The target is a bacterial protein-tyrosine-phosphatase: MKILFVCLGNICRSPAAEGVARVVVKELAEEITFDSAGLGNWHIGKPPHKPMRQVAAEKGYPIDDLSARQVKSTDFQEFDWIVAMDSSNLEELKRLKDLYGGKAQLSMLLDPKNHGQKDVPDPYYGDMDLFYESFGLIERAVPDFLRKL

The starting binder is an antibody Fv: VH: EVQLQESGPSLVKPSQTLSLTCSVTGDIDEDWHWSWIRKFPGNKLEYMGYINHKGKTYYHPSLKSRISITRDTSKNQYYLQLNSVTTEDTATYYCASDYFSVWGAGTTVTVSS VL: DIVLTQSPATLSVTPGDSVSLSCRASQSMFIFLHWYQQKSHESPRLLIKYASILESGIPSRFSGSGSGTDFTLSINSVETEDFGMYFCQQSYESPLTFGGGTKLEIK

Predicted structure:
């Protein structure tokens, strides 16, 4: 089982989701591998954004060694699930899947019934409170997503 | 506040190497990419490439055989070398911070005999 | 390479007019389009990022819209300090590319 988390730039939300998933999967006794990617090109090669690295480390999900990459056509062939952080990410992923084909199932990370909202806020231009809010949603939603598989 | 300033020769002969320095002052984020962009006569902008704080580079494919971007982190300086120049390399050269949010003043380089 | 086509090439207006500048991409870029202003004898200045987000310090008379292939920069009530060149730039695909520019000039 291979799961790809996707946000806009792969420096905030999707690397946080990857970090949480890598820790949580150790408790699930399952062989699941994770990666993350962004829809854009501008952040390629960068580590996660400093505020997100700070929050992740504080909560026990180190992500400092991750490096941003862009979603590529082969991701739709290699991954079983591609998981969007927000509705606009999902809409673009649907367009890319129509273009590239492949086996990957597309999903949102959040479930409004369980998490109270459908979108993980993009914290990039926000203050630290928004980074904590976004991370908290991811920290709750990733285990829930993995249990439903 | 970050400030950038380009320096180097204003005139270079064809077939020579163009060498420019970008000097950076202010609060520098270690995660930033430092880019070179040039503007040709006629207002055409071309992205040339970047270097990051770890020394990793990206080069525009059309320039890859001729371009080198290097750095000296102790001086907060970033260097552009463009080999085997022709008159078509005549342009104003800019360095820019991450996301092109801050640009240097630019330096005009003429390639002529 | 993604080609960005800006139109019109030149736009002549009287201060106080409202204007729209077009940038069209050769392929879908989602929202990865940015706008720059360059006045005579100055460096480029970032105005709009991600199609619609105003850069800090830029006057609110500037706005951006669009996604996919069609993008617009709007200036509500042009001021004399707004005359100059405007460039769009994409960050969706390497190499990063710029549009050919629109010259905004006084009528």
């Amino acid at each position: 089982m291979k799961i790809l988390f996707v946000c806009l730039g792969n420096i905030c939300r999707s690397p946080a989701a990857e970090g949480v998933a890598r820790v949580v999967v150790k408790e699930l006794a399952e062989e699941i591998t994770f990666d993350s990617a962004g829809l854009g090109n501008w952040h390629i090669g960068k580590p996660p954004h400093k505020p997100m690295r700070q929050v992740a480390a504080e909560k026990g999900y180190p992500i400092d060694d991750l490096s941003a990459r862009q979603v590529k056509s082969t991701d739709f062939q290699e991954f079983d699930w591609i998981v969007a952080m927000d509705s606009s990410n999902l809409e673009e992923l649907k367009r890319l899947k129509d273009l590239y084909g492949g086996k990957a199932q597309l999903s949102m990370l959040l479930d409004p019934k369980n998490h109270g909202q459908k979108d993980v806020p993009d914290p990039y231009y926000g203050d630290m409170d928004l980074f904590y809010e976004s991370f908290g949603l991811i920290e709750r939603a990733v285990p829930d997503f993995l249990r439903k598989l | 506040e970050v400030q950038l300033q380009e320096s180097g020769p204003s005139l270079v002969k064809p077939s020579q190497t163009l060498s420019l320095t970008c000097s950076v002052t202010g609060d520098i984020d270690e995660d930033w990419h430092w880019s070179w962009i040039r503007k040709f006569p006629g207002n055409k902008l071309e992205y040339m490439g970047y270097i990051n704080h770890k020394g990793k580079t990206y080069y525009h494919p059309s320039l890859k055989s001729r371009i080198s971007i290097t750095r000296d982190t102790s001086k907060n300086q970033y260097y552009l070398q463009l080999n085997s120049v022709t008159t078509e390399d005549t342009a104003t050269y800019y360095c820019a911070s991450d996301y092109f949010s801050v640009w240097g003043a630019g330096t005009t380089v003429t390639v002529s005999s | 390479d993604i080609v960005l086509t800006q139109s019109p090439a030149t736009l002549s207006v009287t201060p106080g007019d409202s204007v729209s500048l077009s940038c069209r991409a050769s392929q879908s870029m989602f929202i990865f389009l940015h706008w720059y202003q360059q006045k005579s004898h100055e460096s480029p200045r970032l105005l709009i990022k991600y199609a619609s987000i105003l850069e800090s310090g830029i006057p609110s008379r500037f706005s951006g819209s669009g996604s996919g292939t069609d993008f617009t920069l709007s200036i509500n009530s042009v001021e004399t300090e707004d005359f100059g060149m405007y460039f769009c730039q994409q960050s969706y695909e390497s190499p990063l590319t710029f549009g050919g520019g629109t010259k905004l000039e006084i009528k």

The site combines loops bearing Leu8, Leu39 to His43, Lys46, Tyr124 and Tyr125 with helices bearing Lys50, Arg53, Glu92 and Arg95. Binder residues are marked HC (heavy chain) or LC (light chain) and numbered sequentially along each chain; unmarked residues are the target's. Nothing here has been made or assayed, and all structures and binding effects are computed.

The first design, HC D31E+H33N in CDR-H1, is predicted to bind more strongly than the starting Fv. HC Glu31 keeps the aspartate's salt bridge to Arg53, trades contact with Pro47 for Lys50, and adds a backbone hydrogen bond with Lys46. HC Asn33 only grazes Lys46, where the histidine rested. The longer acid may suit this basic patch, but neither mutation is isolated. Both enter the running best.

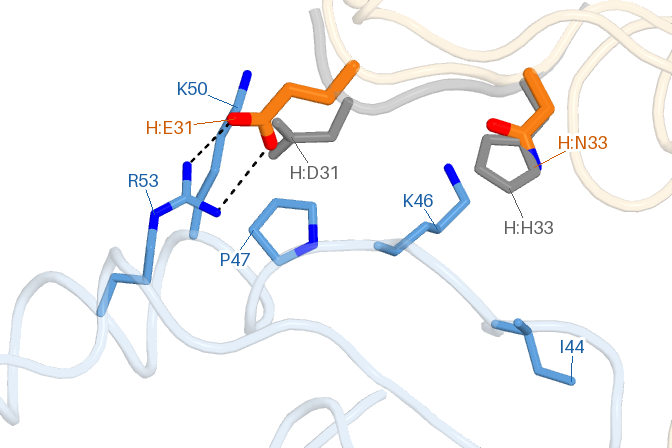
HC D31E+H33N near Lys46, Pro47, Lys50 and Arg53, with old side chains gray, new ones orange and target residues blue. Throughout, dashed lines are the polar contacts of just the one model drawn; a bond that most other predictions lack is treated as absent in the text.

In predicted binding, LC S28E in CDR-L1 is a step backward from the running best. The serine only brushes Arg95, while the glutamate lies against it without forming a salt bridge. The contacts do not explain the loss.

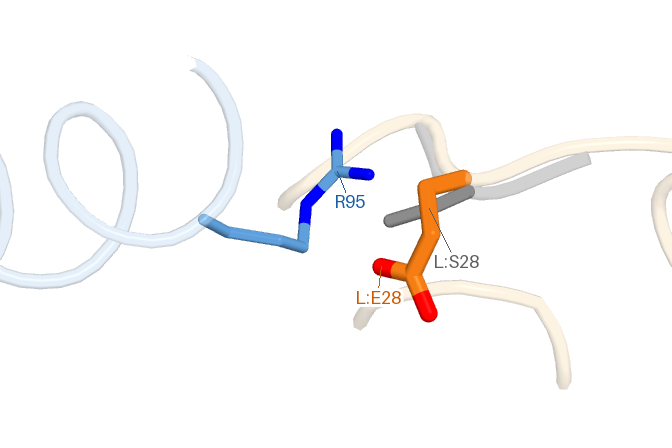
LC S28E beside Arg95.

The LC F32H+E93Q design may well bind far less tightly than the running best. In CDR-L1, LC His32 keeps the phenylalanine's contacts with Leu8, Leu39 and Gly40 and adds a hydrogen bond to the Gly40 backbone. LC position 93 stays marginal to Asn41. A polar ring may suit the leucines poorly, though the lost charge could also matter.

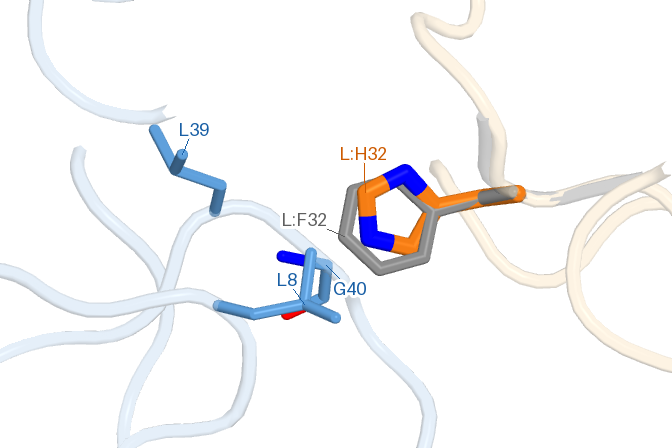
LC F32H with Leu8, Leu39 and Gly40.

LC S91Q, in CDR-L3, is expected to leave the binder less able to bind. The serine touches Trp42 and shares a backbone-to-backbone hydrogen bond with Asn41. Glutamine contacts both but loses that bond, and LC Gln89 parts from Trp42. The larger side chain probably crowds this loop.

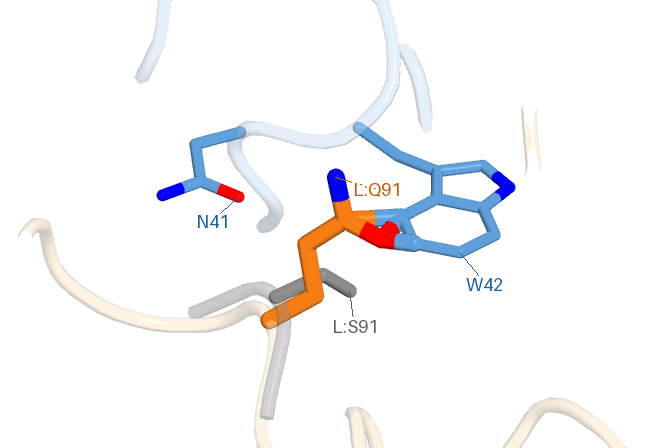
LC S91Q with Asn41 and Trp42.

HC D29H is predicted to bind less strongly than the running best. The CDR-H1 aspartate forms a salt bridge with Lys50, whereas histidine finds no lasting partner. Losing that charge pair is the likely cost.

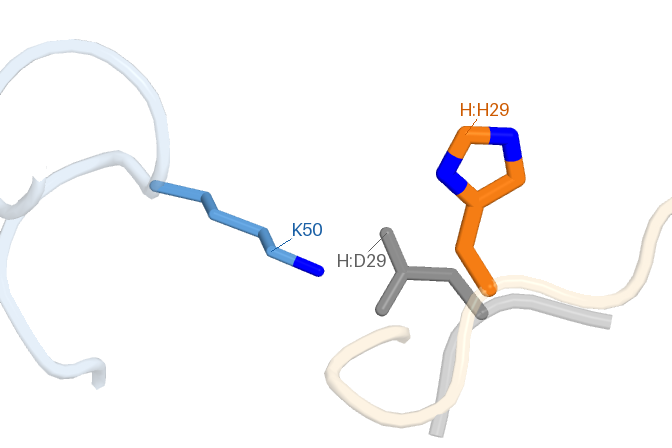
HC D29H near Lys50.

For modelled binding, LC I31L+F32L is a setback. LC Leu31 gives up the isoleucine's contact with Leu8, and LC Leu32 reaches Leu8 and Gly40 but no longer Leu39. Both remain hydrophobic, which suggests that shape matters on this patch too.

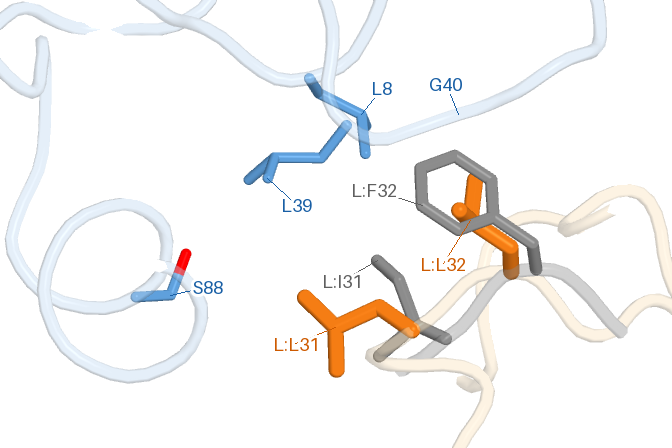
LC I31L+F32L near Leu8, Leu39, Gly40 and Ser88.

HC E31Y with LC S91K is expected to bind far less tightly than the running best. HC Tyr31 rests against Pro47 and forfeits the Arg53 salt bridge, and the bridge from HC Asp29 to Lys50 also goes. LC Lys91 loses the backbone bond with Asn41 and scarcely meets Trp42. New heavy-chain contacts with Trp42 apparently cannot compensate, and either mutation could be responsible.

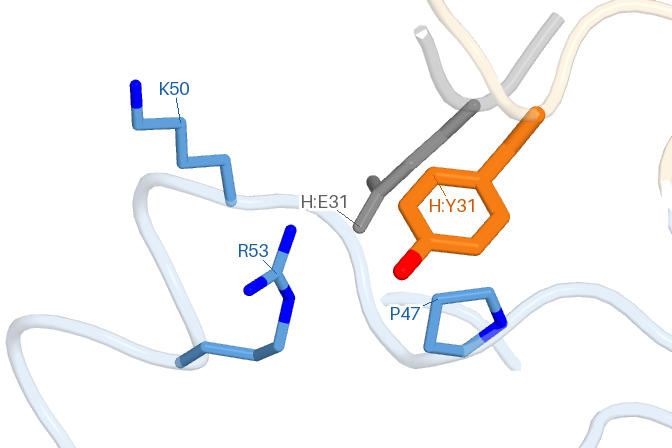
HC E31Y near Pro47, Lys50 and Arg53.

HC E31G with LC S28G is predicted to leave the binder much less able to bind. No reliable placement on the target emerges, so new contacts cannot be read. The pair removes the acid facing Arg53, and the glycines may also loosen both CDR1 loops.

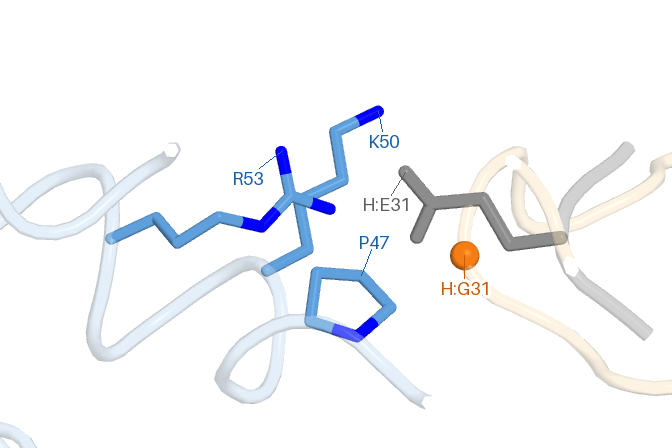
HC E31G with Pro47, Lys50 and Arg53.

The HC Y99E design, altered in CDR-H3, is computed to bind far more strongly than the running best. The tyrosine contacts Trp42, His43 and Lys46 and hydrogen-bonds to His43. Glutamate drops Lys46 but keeps the rest, and reaches Tyr124 with a new hydrogen bond. A carboxylate accepting bonds from both His43 and Tyr124 plausibly explains the gain, despite lost bonds from HC Glu31 to Lys46 and LC Tyr50 to His43. This becomes the running best.

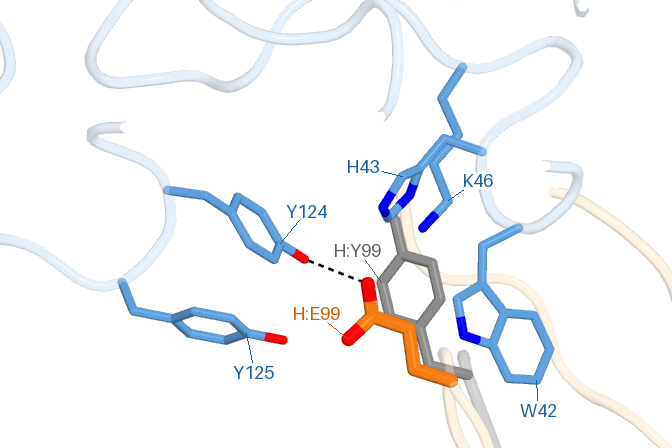
HC Y99E among Trp42, His43, Lys46, Tyr124 and Tyr125.

In predicted binding, HC I28T+H53Y is neither a gain nor a loss. HC position 28 stays clear of the target. In CDR-H2, HC Tyr53 settles against Pro47, where histidine only skims Gly45 to Pro47. This edge contact seems to add little, and the pair is not kept.

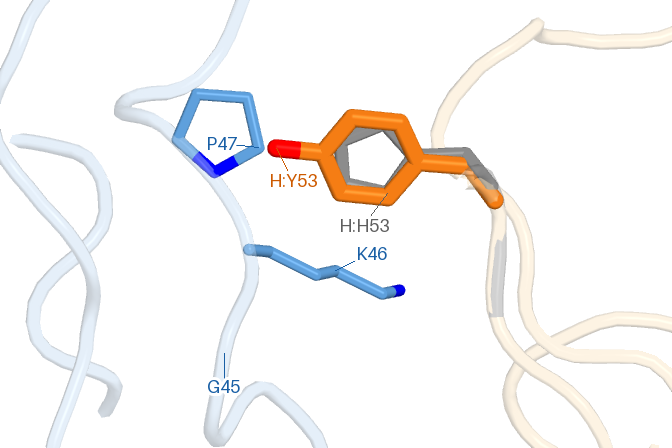
HC H53Y beside Gly45, Lys46 and Pro47.

The LC S28V+S94K design may well bind much less tightly than the running best. By now LC Ser28 hydrogen-bonds to Arg95; valine keeps the contact but cannot make the bond. In CDR-L3, LC Lys94 loses the serine's bond to Asn41 and only grazes Asn41 and Ile44. Either lost bond could contribute.

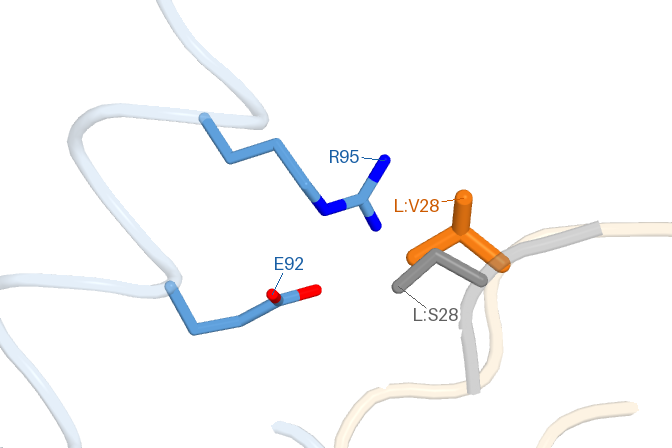
LC S28V near Glu92 and Arg95.

LC Y92L+L96F, in CDR-L3, is expected to leave the binder better able to bind. LC Leu92 keeps the backbone hydrogen bond with Gln70 but sheds the tyrosine's bonds to Glu92 and Arg95. LC Phe96 keeps the leucine's contact with Trp42 and adds Asn41, while LC Ser94 loses its bond to Asn41. Fuller packing around the tryptophan may outweigh the lost bonds, although neither mutation is tried alone. Both join the running best.

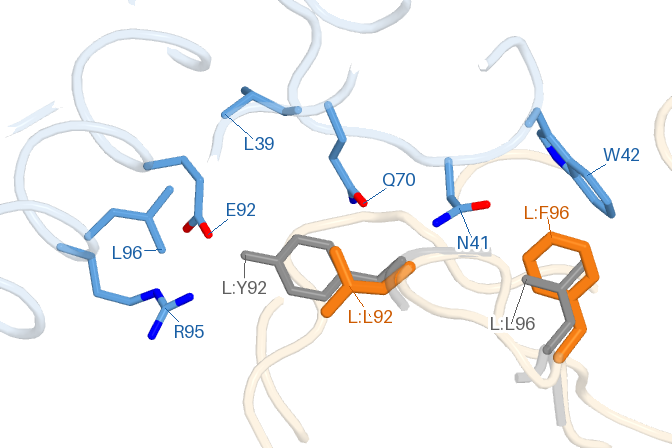
LC Y92L+L96F near the target's Leu39, Asn41, Trp42, Gln70, Glu92 and Arg95.

HC F100H with LC F32W is predicted to bind far less strongly than the running best. Beforehand, HC Phe100 lies against Trp42 and LC Phe32 covers Leu8, Leu39 and Gly40; afterward, the complex is too uncertain to interpret. A more polar ring at the first position or a bulkier one at the second could spoil the fit.

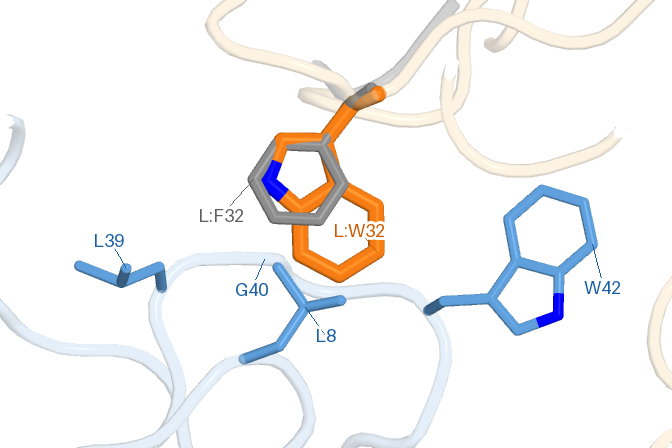
LC F32W with Leu8, Leu39, Gly40 and Trp42.

In modelled binding, HC E99I with LC F96G is a large step backward. No dependable bound arrangement is found. Isoleucine cannot make the glutamate's hydrogen bonds to His43 and Tyr124, and glycine removes the ring beside Asn41 and Trp42, so both changes are plausible causes.

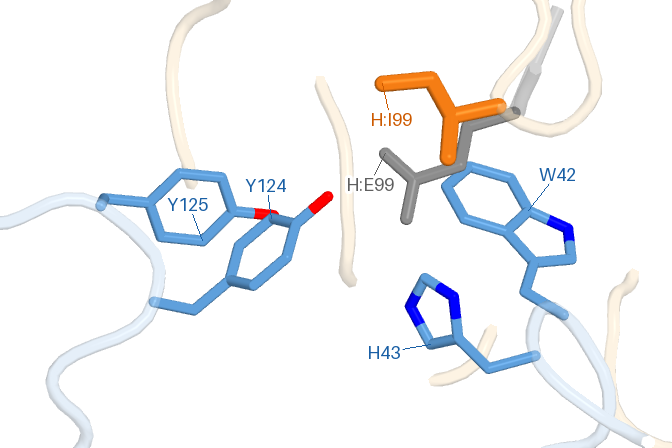
HC E99I with Trp42, His43, Tyr124 and Tyr125.

LC S28Y+K49W is expected to bind far less tightly than the running best. LC Tyr28 touches Arg95 but lacks the serine's hydrogen bond. In the framework, LC Trp49 contacts Tyr125 just as the lysine does. Added bulk may be at fault, but the contacts leave the size of the loss unexplained.

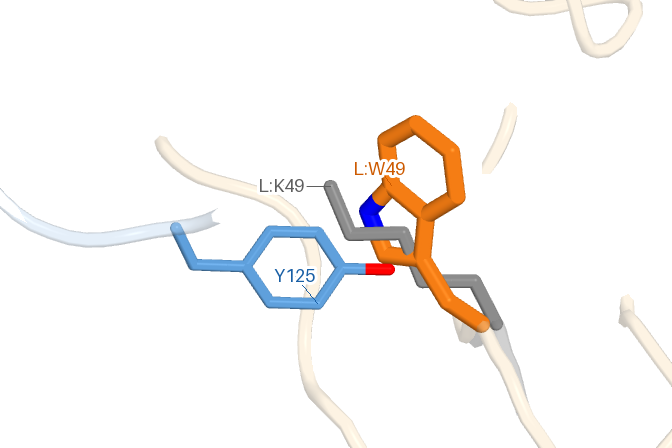
LC K49W beside Tyr125.

The best design overall carries HC D31E+H33N+Y99E and LC Y92L+L96F. Its interface is modelled with confidence, and it is predicted to bind far more strongly than the starting Fv: VH: EVQLQESGPSLVKPSQTLSLTCSVTGDIDEEWNWSWIRKFPGNKLEYMGYINHKGKTYYHPSLKSRISITRDTSKNQYYLQLNSVTTEDTATYYCASDEFSVWGAGTTVTVSS VL: DIVLTQSPATLSVTPGDSVSLSCRASQSMFIFLHWYQQKSHESPRLLIKYASILESGIPSRFSGSGSGTDFTLSINSVETEDFGMYFCQQSLESPFTFGGGTKLEIK

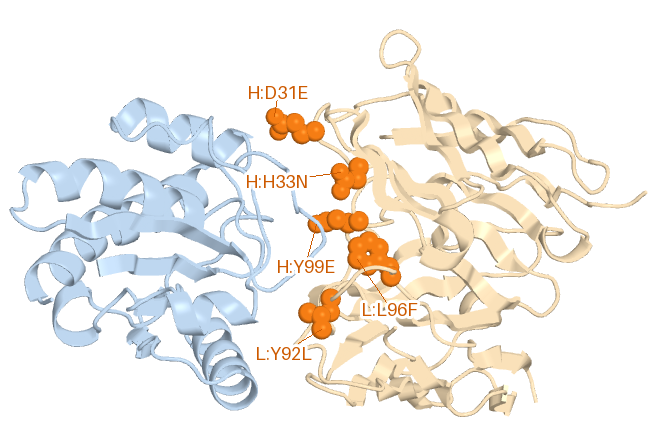
The final complex, with the target pale blue, the binder pale orange and side chains that differ from the start as orange spheres.

The predictions favor a binder that surrounds Trp42, here with HC Phe100 and LC His34, Tyr50 and Phe96. Beside it, they favor glutamate at HC 99 bonding to His43 and Tyr124, the clearest gain from a single mutation. The basic patch suits acids: HC Asp29 and Glu30 for Lys50, HC Glu31 for Arg53, and HC Asp98 for Lys46. The Leu8 and Leu39 surface suits the original hydrophobic run of LC Phe30, Ile31 and Phe32.

The predictions also favor keeping serine at LC 28 and LC 91, although the evidence at LC 28 and 32 comes largely from paired mutations. They argue against removing the CDR-H1 acids, enlarging LC 91, replacing LC Phe32, or assuming that an acid placed near Arg95 will help.